Substitutions in a minibinder against a Nudix hydrolase domain

The target is a Nudix hydrolase domain-containing protein from the Parcubacteria group.

Target sequence: MMKIQRRKANFVPFRRTRGGVEVYLSQRSKIAKQFPDMWSFWGGGIEEGESPEQAMRREVKEELVYEFPLCTFFGIYYDTAPNEKHIFYAEVGDDFENEIEIKEGQGGKFFSRREIAGLLNLVPGDELALNDLFALLEGR

Starting binder, 66 residues: MTKEELVENLEFLTEEIFERGELIEDELPDMVDSGDISKEDGLRLFQKVGNIKASSIKAVKLAEAL

Predicted starting complex, target first:
């Protein structure tokens, strides 16, 4: 039986531009134990006694030095490790990149749906969640 | 069929999907090295196999939640 390696809480900041919806992703460290150098969501492991939202907020504060008043739970998705990913999203403003401080990984970038479709180093499985999220956000 | 039997059957199928996917993934470097496919196509195929594997896990988890 395939055993879940970690339960993770993840965060997807998004913005609306003239060209459409874009999402903010993290490039993992080249020396990460799982999926080195690949693009994925912000966040990390859910600790015992935490809700997924508590873990997500703790990890986002650690990774981006950022707090947000509102987030929305999107759903549970899986990568090929396998990890179980509890995914949240929130709209961010034009100043978002100036308001954060990236403390982990190689950095962040906003991606359009087209740019995601062209990525060759997205964590395997994460495209499923991203496709569903773009569908949701573009239909709003 | 019971919910437990359904979940067990789906877990078995997911294990088979992972095993078959790994066989494909293991062949991709040799196919790139031989020139049968490009490096870009190898990376793209690796992602597609990963998406299939991830989908099978989600199916099991959705069945468990019923």
């Amino acid at each position: 039986m395939m055993k879940i390696q970690r339960r993770k809480a993840n965060f997807v900041p998004f913005r609306r531009t003239r060209g459409g919806v874009e999402v903010y992703l993290s490039q993992r460290s080249k020396i990460a134990k799982q999926f080195p150098d690949m693009w994925s969501f912000w966040g990390g492991g859910i600790e015992e006694g935490e809700s997924p939202e508590q873990a997500m907020r703790r990890e986002v504060k650690e990774e981006l030095v950022y707090e947000f008043p509102l987030c929305t739970f999107f759903g549970i998705y899986y990568d090929t490790a396998p990890n179980e990913k509890h995914i949240f999203y929130a709209e961010v403003g034009d100043d978002f990149e100036n308001e954060i401080e990236i403390k982990e990984g190689q950095g962040g970038k906003f991606f359009s749906r087209r740019e995601i479709a062209g990525l060759l180093n997205l964590v395997p499985g994460d495209e499923l969640a991203l496709n569903d999220l773009f569908a949701l956000l573009e239909g709003r | 069929m019971t919910k437990e039997e359904l979940v067990e059957n789906l877990e078995f199928l997911t294990e088979e999907i992972f095993e078959r996917g790994e066989l494909i993934e293991d062949e991709l470097p040799d196919m790139v090295d031989s020139g049968d496919i490009s490096k870009e196509d190898g990376l793209r195929l690796f992602q597609k196999v990963g998406n299939i594997k991830a989908s099978s896990i989600k199916a099991v988890k959705l069945a468990e939640a019923l």

Every structure and outcome here is computed, and none has been confirmed by experiment.

We begin with Glu40Gln + Gln47Glu in the binder's second helix, a pair predicted to bind more loosely than the parent sequence. Gln47 originally rests on the target's Leu120 and Leu122 and hydrogen-bonds to the Leu122 backbone. Glutamate gives that up and brings a negative charge near the target's Glu127. Repulsion is a plausible cause, but binder position 40 also slips away from target Leu120, and binder Phe46 from target Pro124. We keep the parent sequence.

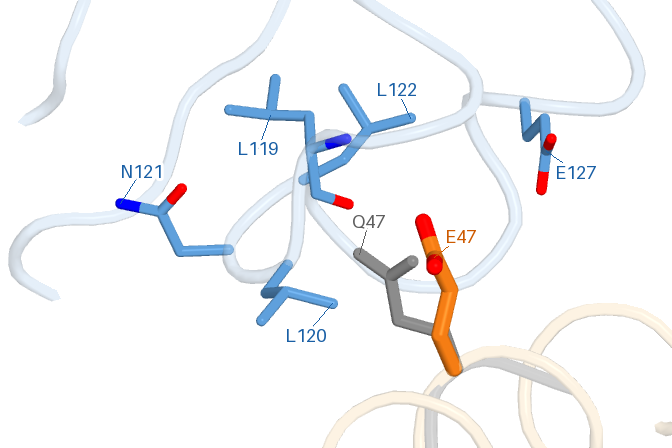
Binder Gln47Glu near target Leu120, Leu122 and Glu127, with the old side chain gray, the new one orange and the target blue. Only one of the repeated predictions is pictured each time, with dashes for its possible hydrogen bonds; the text goes by what most predictions agree on, which may be fewer bonds.

With Glu15Tyr, in the first helix, the modelled complex stays about as stable as before. The glutamate lies against the target's Met1 and hydrogen-bonds to its backbone, while tyrosine finds no lasting contact. Those interactions therefore look dispensable, though nothing is gained and we leave Glu15 in place.

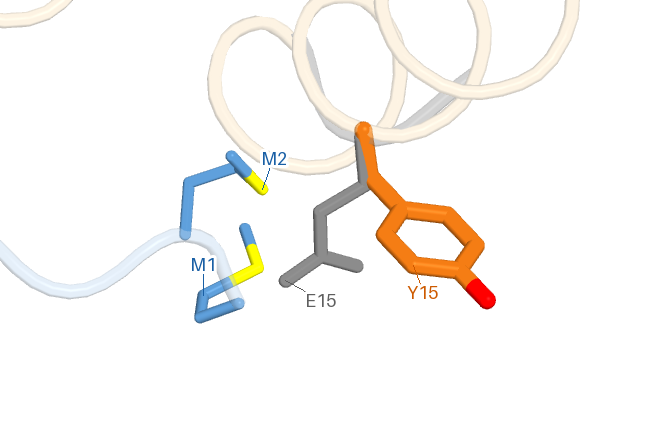
Binder Glu15Tyr beside target Met1 and Met2.

If we make Glu15Ser + Gly50Val, the parent sequence is expected to be by far the better binder. The variant cannot be placed reliably on the target. Since Glu15 has already proved replaceable, suspicion falls on binder position 50, where glycine grazes the target's Thr80, Pro124 and Gly125 and a branched valine may not fit. Neither substitution is isolated, and both are dropped.

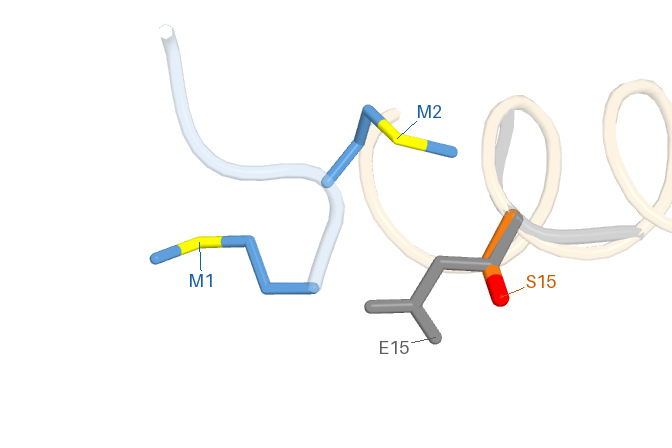
Binder Glu15Ser near target Met1 and Met2, with the variant laid onto the parent sequence's pose.

With Ala54Tyr, the binder is predicted to hold the target far less firmly. This second-helix alanine just brushes the target's Tyr78, Thr80, Gly125 and Leu128, and tyrosine leaves no trustworthy binding arrangement. A light contact can look like room to grow, but this space is probably too shallow for an aromatic ring. Alanine stays.

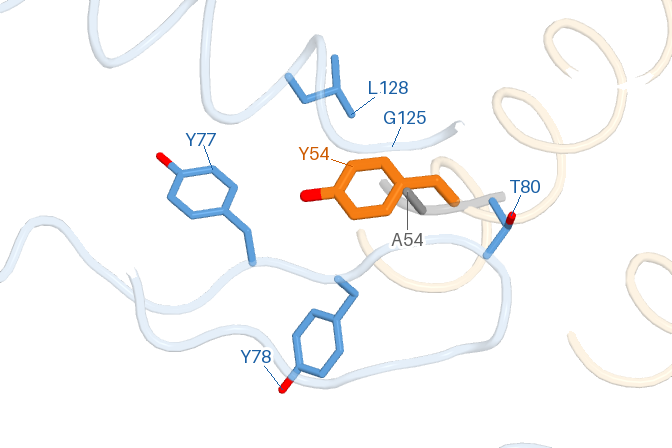
Binder Ala54Tyr among target Tyr78, Thr80, Gly125 and Leu128.

Carrying Lys61Arg, the binder is predicted to bind much like the parent sequence. Near the end of the second helix, lysine lies across the target's Ile4 and Tyr78. Arginine, also long and positive, retains only Tyr78. The Ile4 contact seems to matter little, and we stay with lysine.

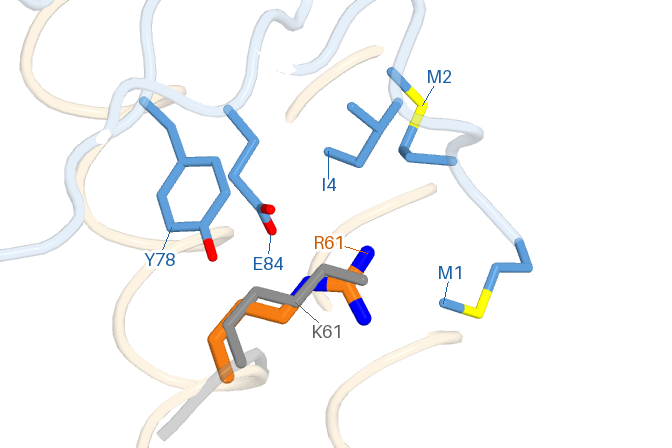
Binder Lys61Arg near target Ile4 and Tyr78.

Next comes Lys58Tyr, with a prediction of looser binding. Lysine lies along the target's Tyr77 and Tyr78 and hydrogen-bonds to the backbone of Ile76 in the same strand. Tyrosine keeps both aromatic neighbors, bonds to the Tyr78 backbone instead, and reaches target Leu128, which binder Asn51 stops touching. The new contacts apparently do not repay the lost ones, so we keep Lys58.

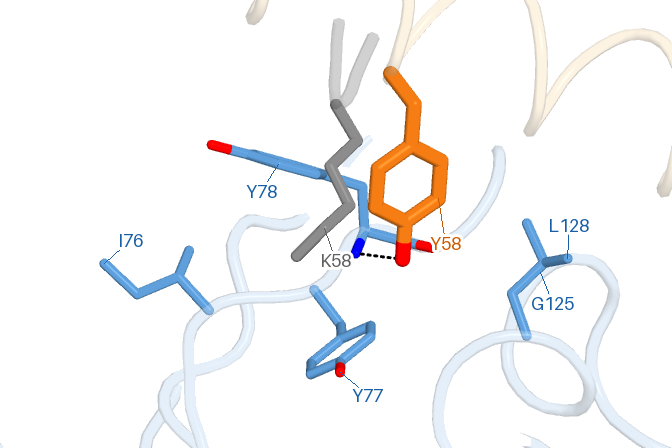
Binder Lys58Tyr beside target Ile76, Tyr77, Tyr78 and Leu128.

Under Ile57Val + Lys58Phe, the modelled complex weakens. Valine preserves the isoleucine's contacts with the target's Tyr78 and Pro82 and adds Met2. Phenylalanine has no side-chain hydrogen-bond donor, and of the lysine's partners it retains only target Tyr78. Binder Asn51 also loses its bond to the backbone of target Gly125. Losing lysine again is the likelier cause, though the pair cannot settle that, and we discard it.

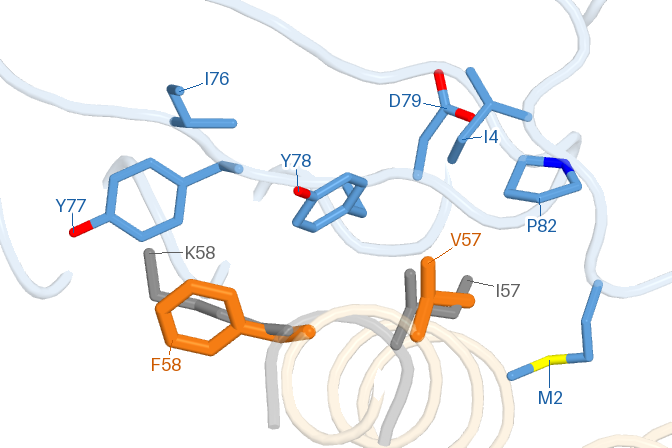
Binder Ile57Val + Lys58Phe near target Met2, Ile76, Tyr77, Tyr78 and Pro82.

If we introduce Ser55Ile + Lys58Ile, the parent sequence is expected to remain the better binder, so it stays. Isoleucine at binder position 55 makes fuller contact with the target's Leu128 than serine does, but at 58 it touches only target Tyr78. Every replacement of Lys58 has lost the bond to target Ile76, which suggests that the lysine's reach and terminal amine both matter.

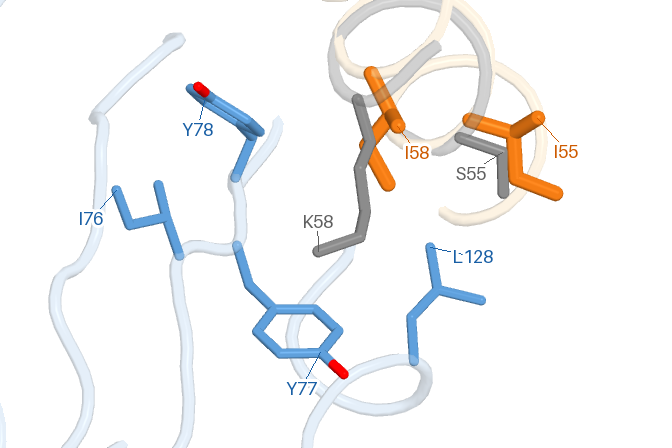
Binder Ser55Ile + Lys58Ile near target Ile76, Tyr77, Tyr78 and Leu128.

With Ala54His, the binder's predicted hold is less firm. Histidine does more than alanine locally, hydrogen-bonding to the target's Tyr78 backbone and pressing against Gly125 and Leu128. Binder Phe46 gains target Phe35 and Met38, and binder Lys53 bonds to the backbone of target Thr80. But binder Asn51 loses its hydrogen bonds to the target's Gly125 and Glu127, and its contact with Leu128. The ring seems to fit only by disturbing that network, so we retain alanine.

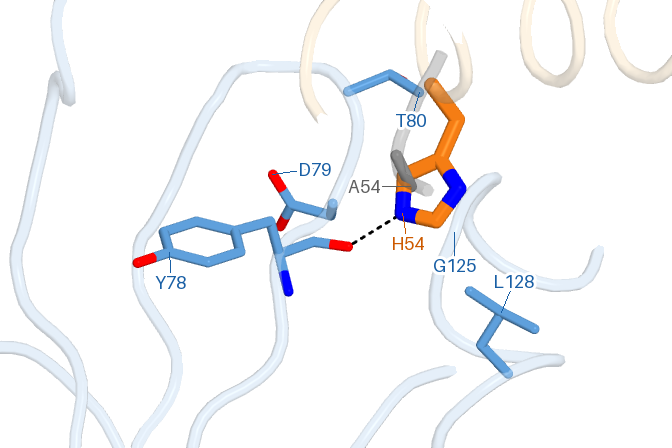
Binder Ala54His among target Tyr78, Thr80, Gly125 and Leu128.

Carrying Leu43Met, the binder is expected to bind like the parent sequence. Both side chains sit against Leu120 in a target loop. Either greasy residue appears able to cover that leucine, and Leu43 remains.

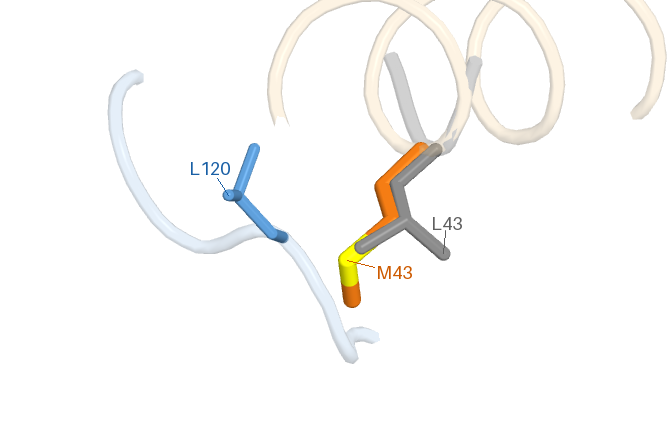
Binder Leu43Met beside target Leu120.

Now take Thr14Glu + Ile57Leu, for which the prediction is tighter binding. In the first helix, threonine has no persistent target contact, whereas the longer glutamate lies against the target's Met1 and Met2 and hydrogen-bonds to the Met2 backbone. Leucine keeps the target's Tyr78 and Pro82 and adds Met1, which binder Val60 now touches too. Both helices seem to gather around the target's N-terminal end. We cannot divide the credit, and the pair goes into the new parent sequence.

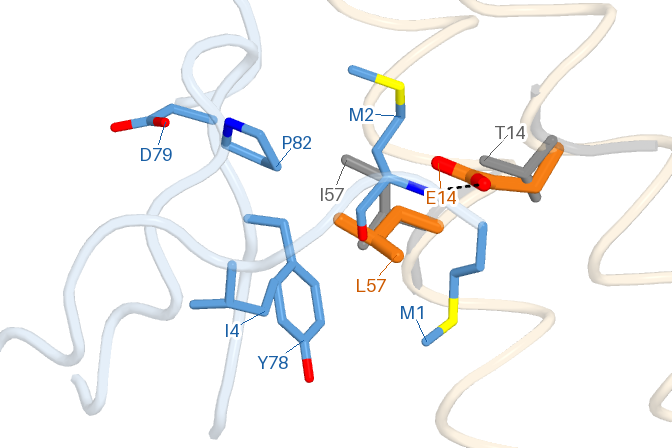
Binder Thr14Glu + Ile57Leu near target Met1, Met2, Tyr78 and Pro82.

Owing to Phe18Trp, the modelled complex strengthens. Both of these first-helix aromatics rest on the target's Met2 and Thr80, while binder Lys53 loses its contact with that threonine. With no new partner to point to, we can only infer that the broader indole ring covers the same patch better. Tryptophan is carried forward.

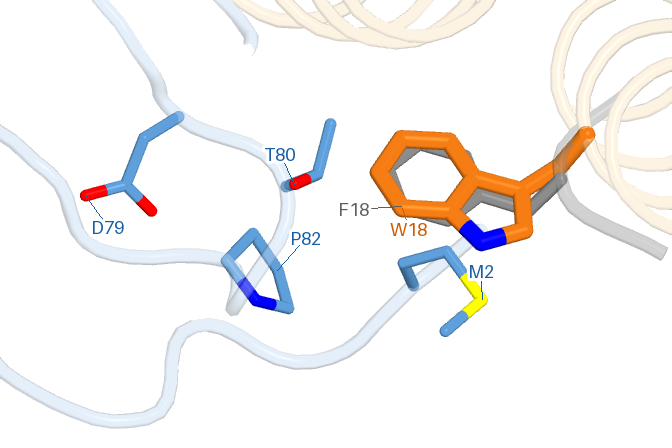
Binder Phe18Trp near target Met2, Thr80 and Pro82.

If we make Gly50Ala, the variant is expected to match the parent sequence. The added methyl group settles against the target's Pro124, which glycine only skims. Meanwhile binder Asn51 lets go of target Gly125 and Leu128, and binder Arg44 of target Leu120. Gain and loss may cancel, and we keep glycine.

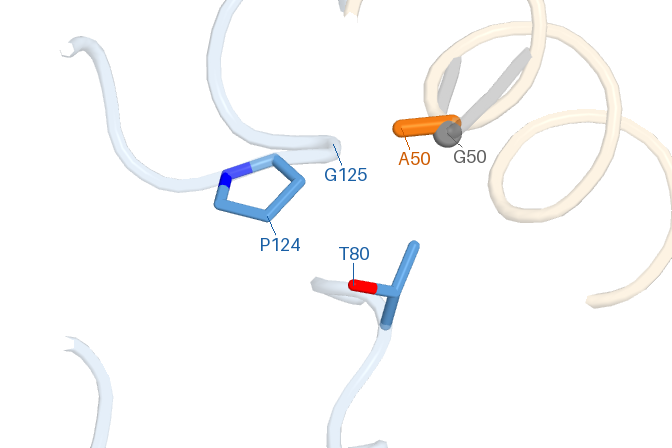
Binder Gly50Ala near target Thr80, Pro124 and Gly125.

With Glu14Asp + Ala54Glu, the predicted hold is far weaker, and no dependable complex emerges. The shorter aspartate may fail to reach the backbone of target Met2, while glutamate puts bulk and charge in the snug space by the target's Tyr78, Gly125 and Leu128. The latter would fit what we have seen at binder position 54, but either could contribute. Neither is kept.

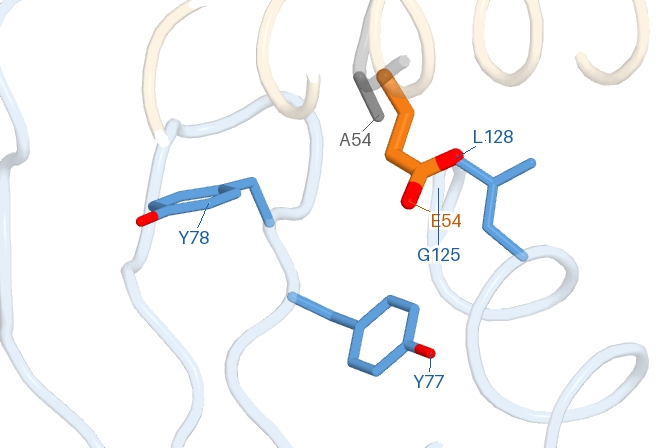
Binder Ala54Glu near target Tyr78, Gly125 and Leu128, with the variant laid onto the parent sequence's pose.

Carrying Ile52Val, the binder is predicted to bind better than the parent sequence. Neither side chain at this second-helix position makes regular contact with the target, so direct contacts do not explain it. Elsewhere, binder Lys48 forms a salt bridge with target Glu127, and binder Arg44 leaves target Leu120. The smaller residue may let the helix settle differently. We adopt valine.

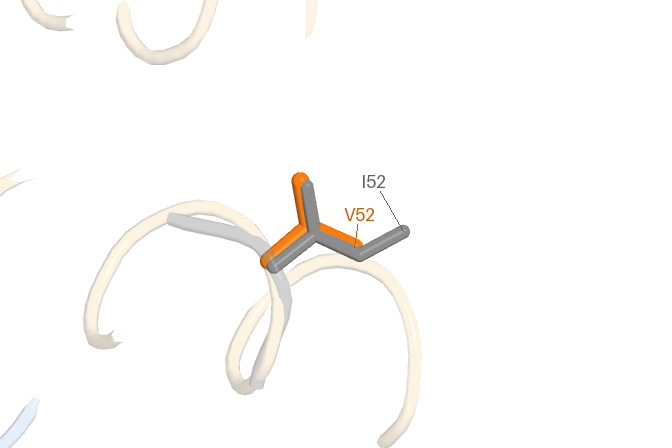
Binder Ile52Val, with no target residue close enough to be drawn.

For Val60Ile, the prediction is hard to tell apart from the parent sequence. Both residues touch the target's Met1. With the larger one, binder Glu15 no longer lies against that methionine, binder Lys58 comes off target Tyr78, and binder Lys61 off target Ile4. The extra carbon brings no apparent benefit, so Val60 stays.

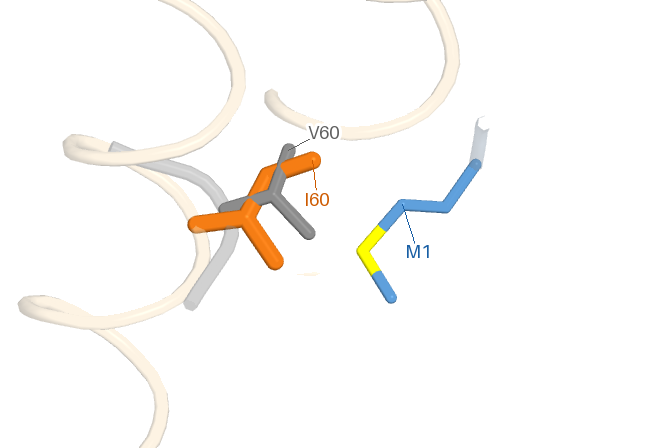
Binder Val60Ile beside target Met1.

Under Lys61Val, the modelled complex holds about as well as before. Valine keeps the target's Tyr78 but misses Ile4, and binder Glu15 loses its interactions with target Met1. Taken with the arginine result, this suggests that binder position 61 needs neither length nor charge. The parent sequence is unchanged.

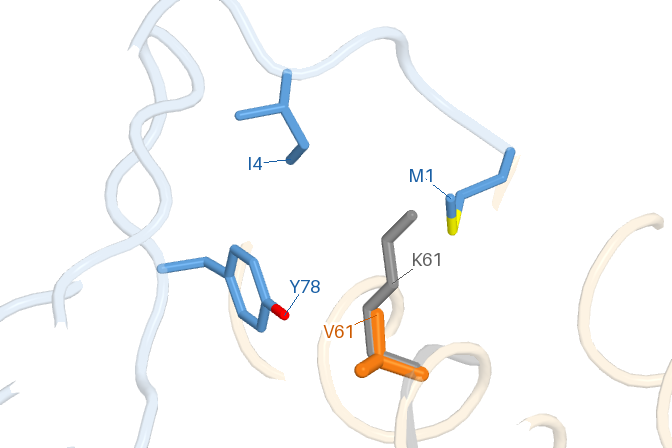
Binder Lys61Val near target Met1, Ile4 and Tyr78.

If we make Glu40Met + Gln47Phe, the parent sequence is expected to bind far better, and we keep it. The variant has no credible placement on the target. Hydrophobic residues might seem suited to the target's Leu120 and Leu122, but phenylalanine is bulky and cannot reproduce the glutamine's hydrogen bond to the Leu122 backbone. Binder positions 40 and 47 have only changed together, so blaming 47 remains an inference.

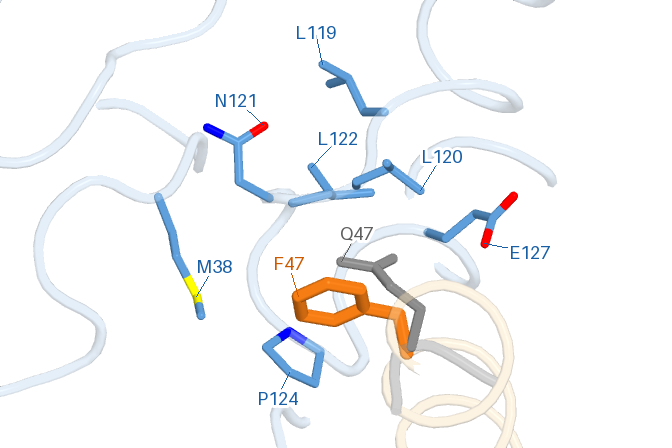
Binder Gln47Phe near target Leu120, Leu122, Pro124 and Glu127.

The best design overall carries Thr14Glu + Phe18Trp + Ile52Val + Ile57Leu. It is predicted to bind far better than the starting binder, with a confidently modelled interface.

Final sequence: MTKEELVENLEFLEEEIWERGELIEDELPDMVDSGDISKEDGLRLFQKVGNVKASSLKAVKLAEAL

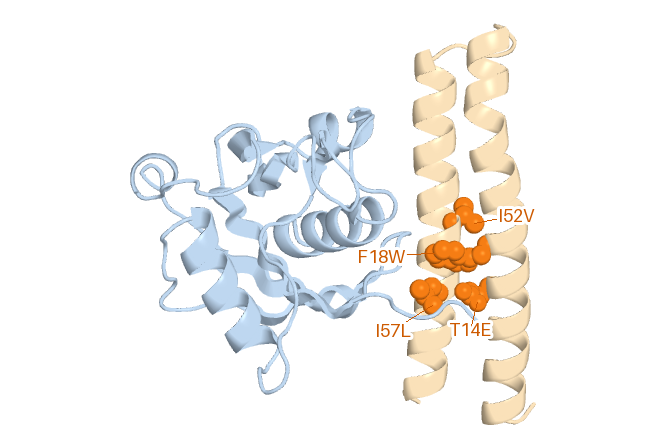
The final complex, with the target pale blue, the binder pale orange and the side chains that differ from the start as orange spheres.

So what does this target want? Around its Met1, Met2, Thr80 and Pro82, the predictions favor a broad aromatic ring at binder position 18, together with the pairing of Glu14, which reaches the target backbone, and a hydrophobic Leu57. Along the target strand from Ile76 to Tyr78, they favor the binder's Lys58, whose long side chain can both lie on the rings and donate a hydrogen bond.

Around the target's Leu120 to Leu128, they favor hydrophobic cover from binder positions 43 and 46, with the neutral amides Gln47 and Asn51 bonding to the backbone. Binder Lys48 complements target Glu127, and valine is preferred to isoleucine at binder position 52, probably for an indirect reason.

Binder positions 15, 43, 60 and 61 tolerate the substitutions tried singly. The predictions favor keeping positions 50 and 54 small, and avoiding acid or aromatic bulk at 47, though the evidence against those comes from paired substitutions. Above all, they caution against buying new contacts at the cost of the hydrogen bonds made by the binder's Gln47, Asn51 and Lys58.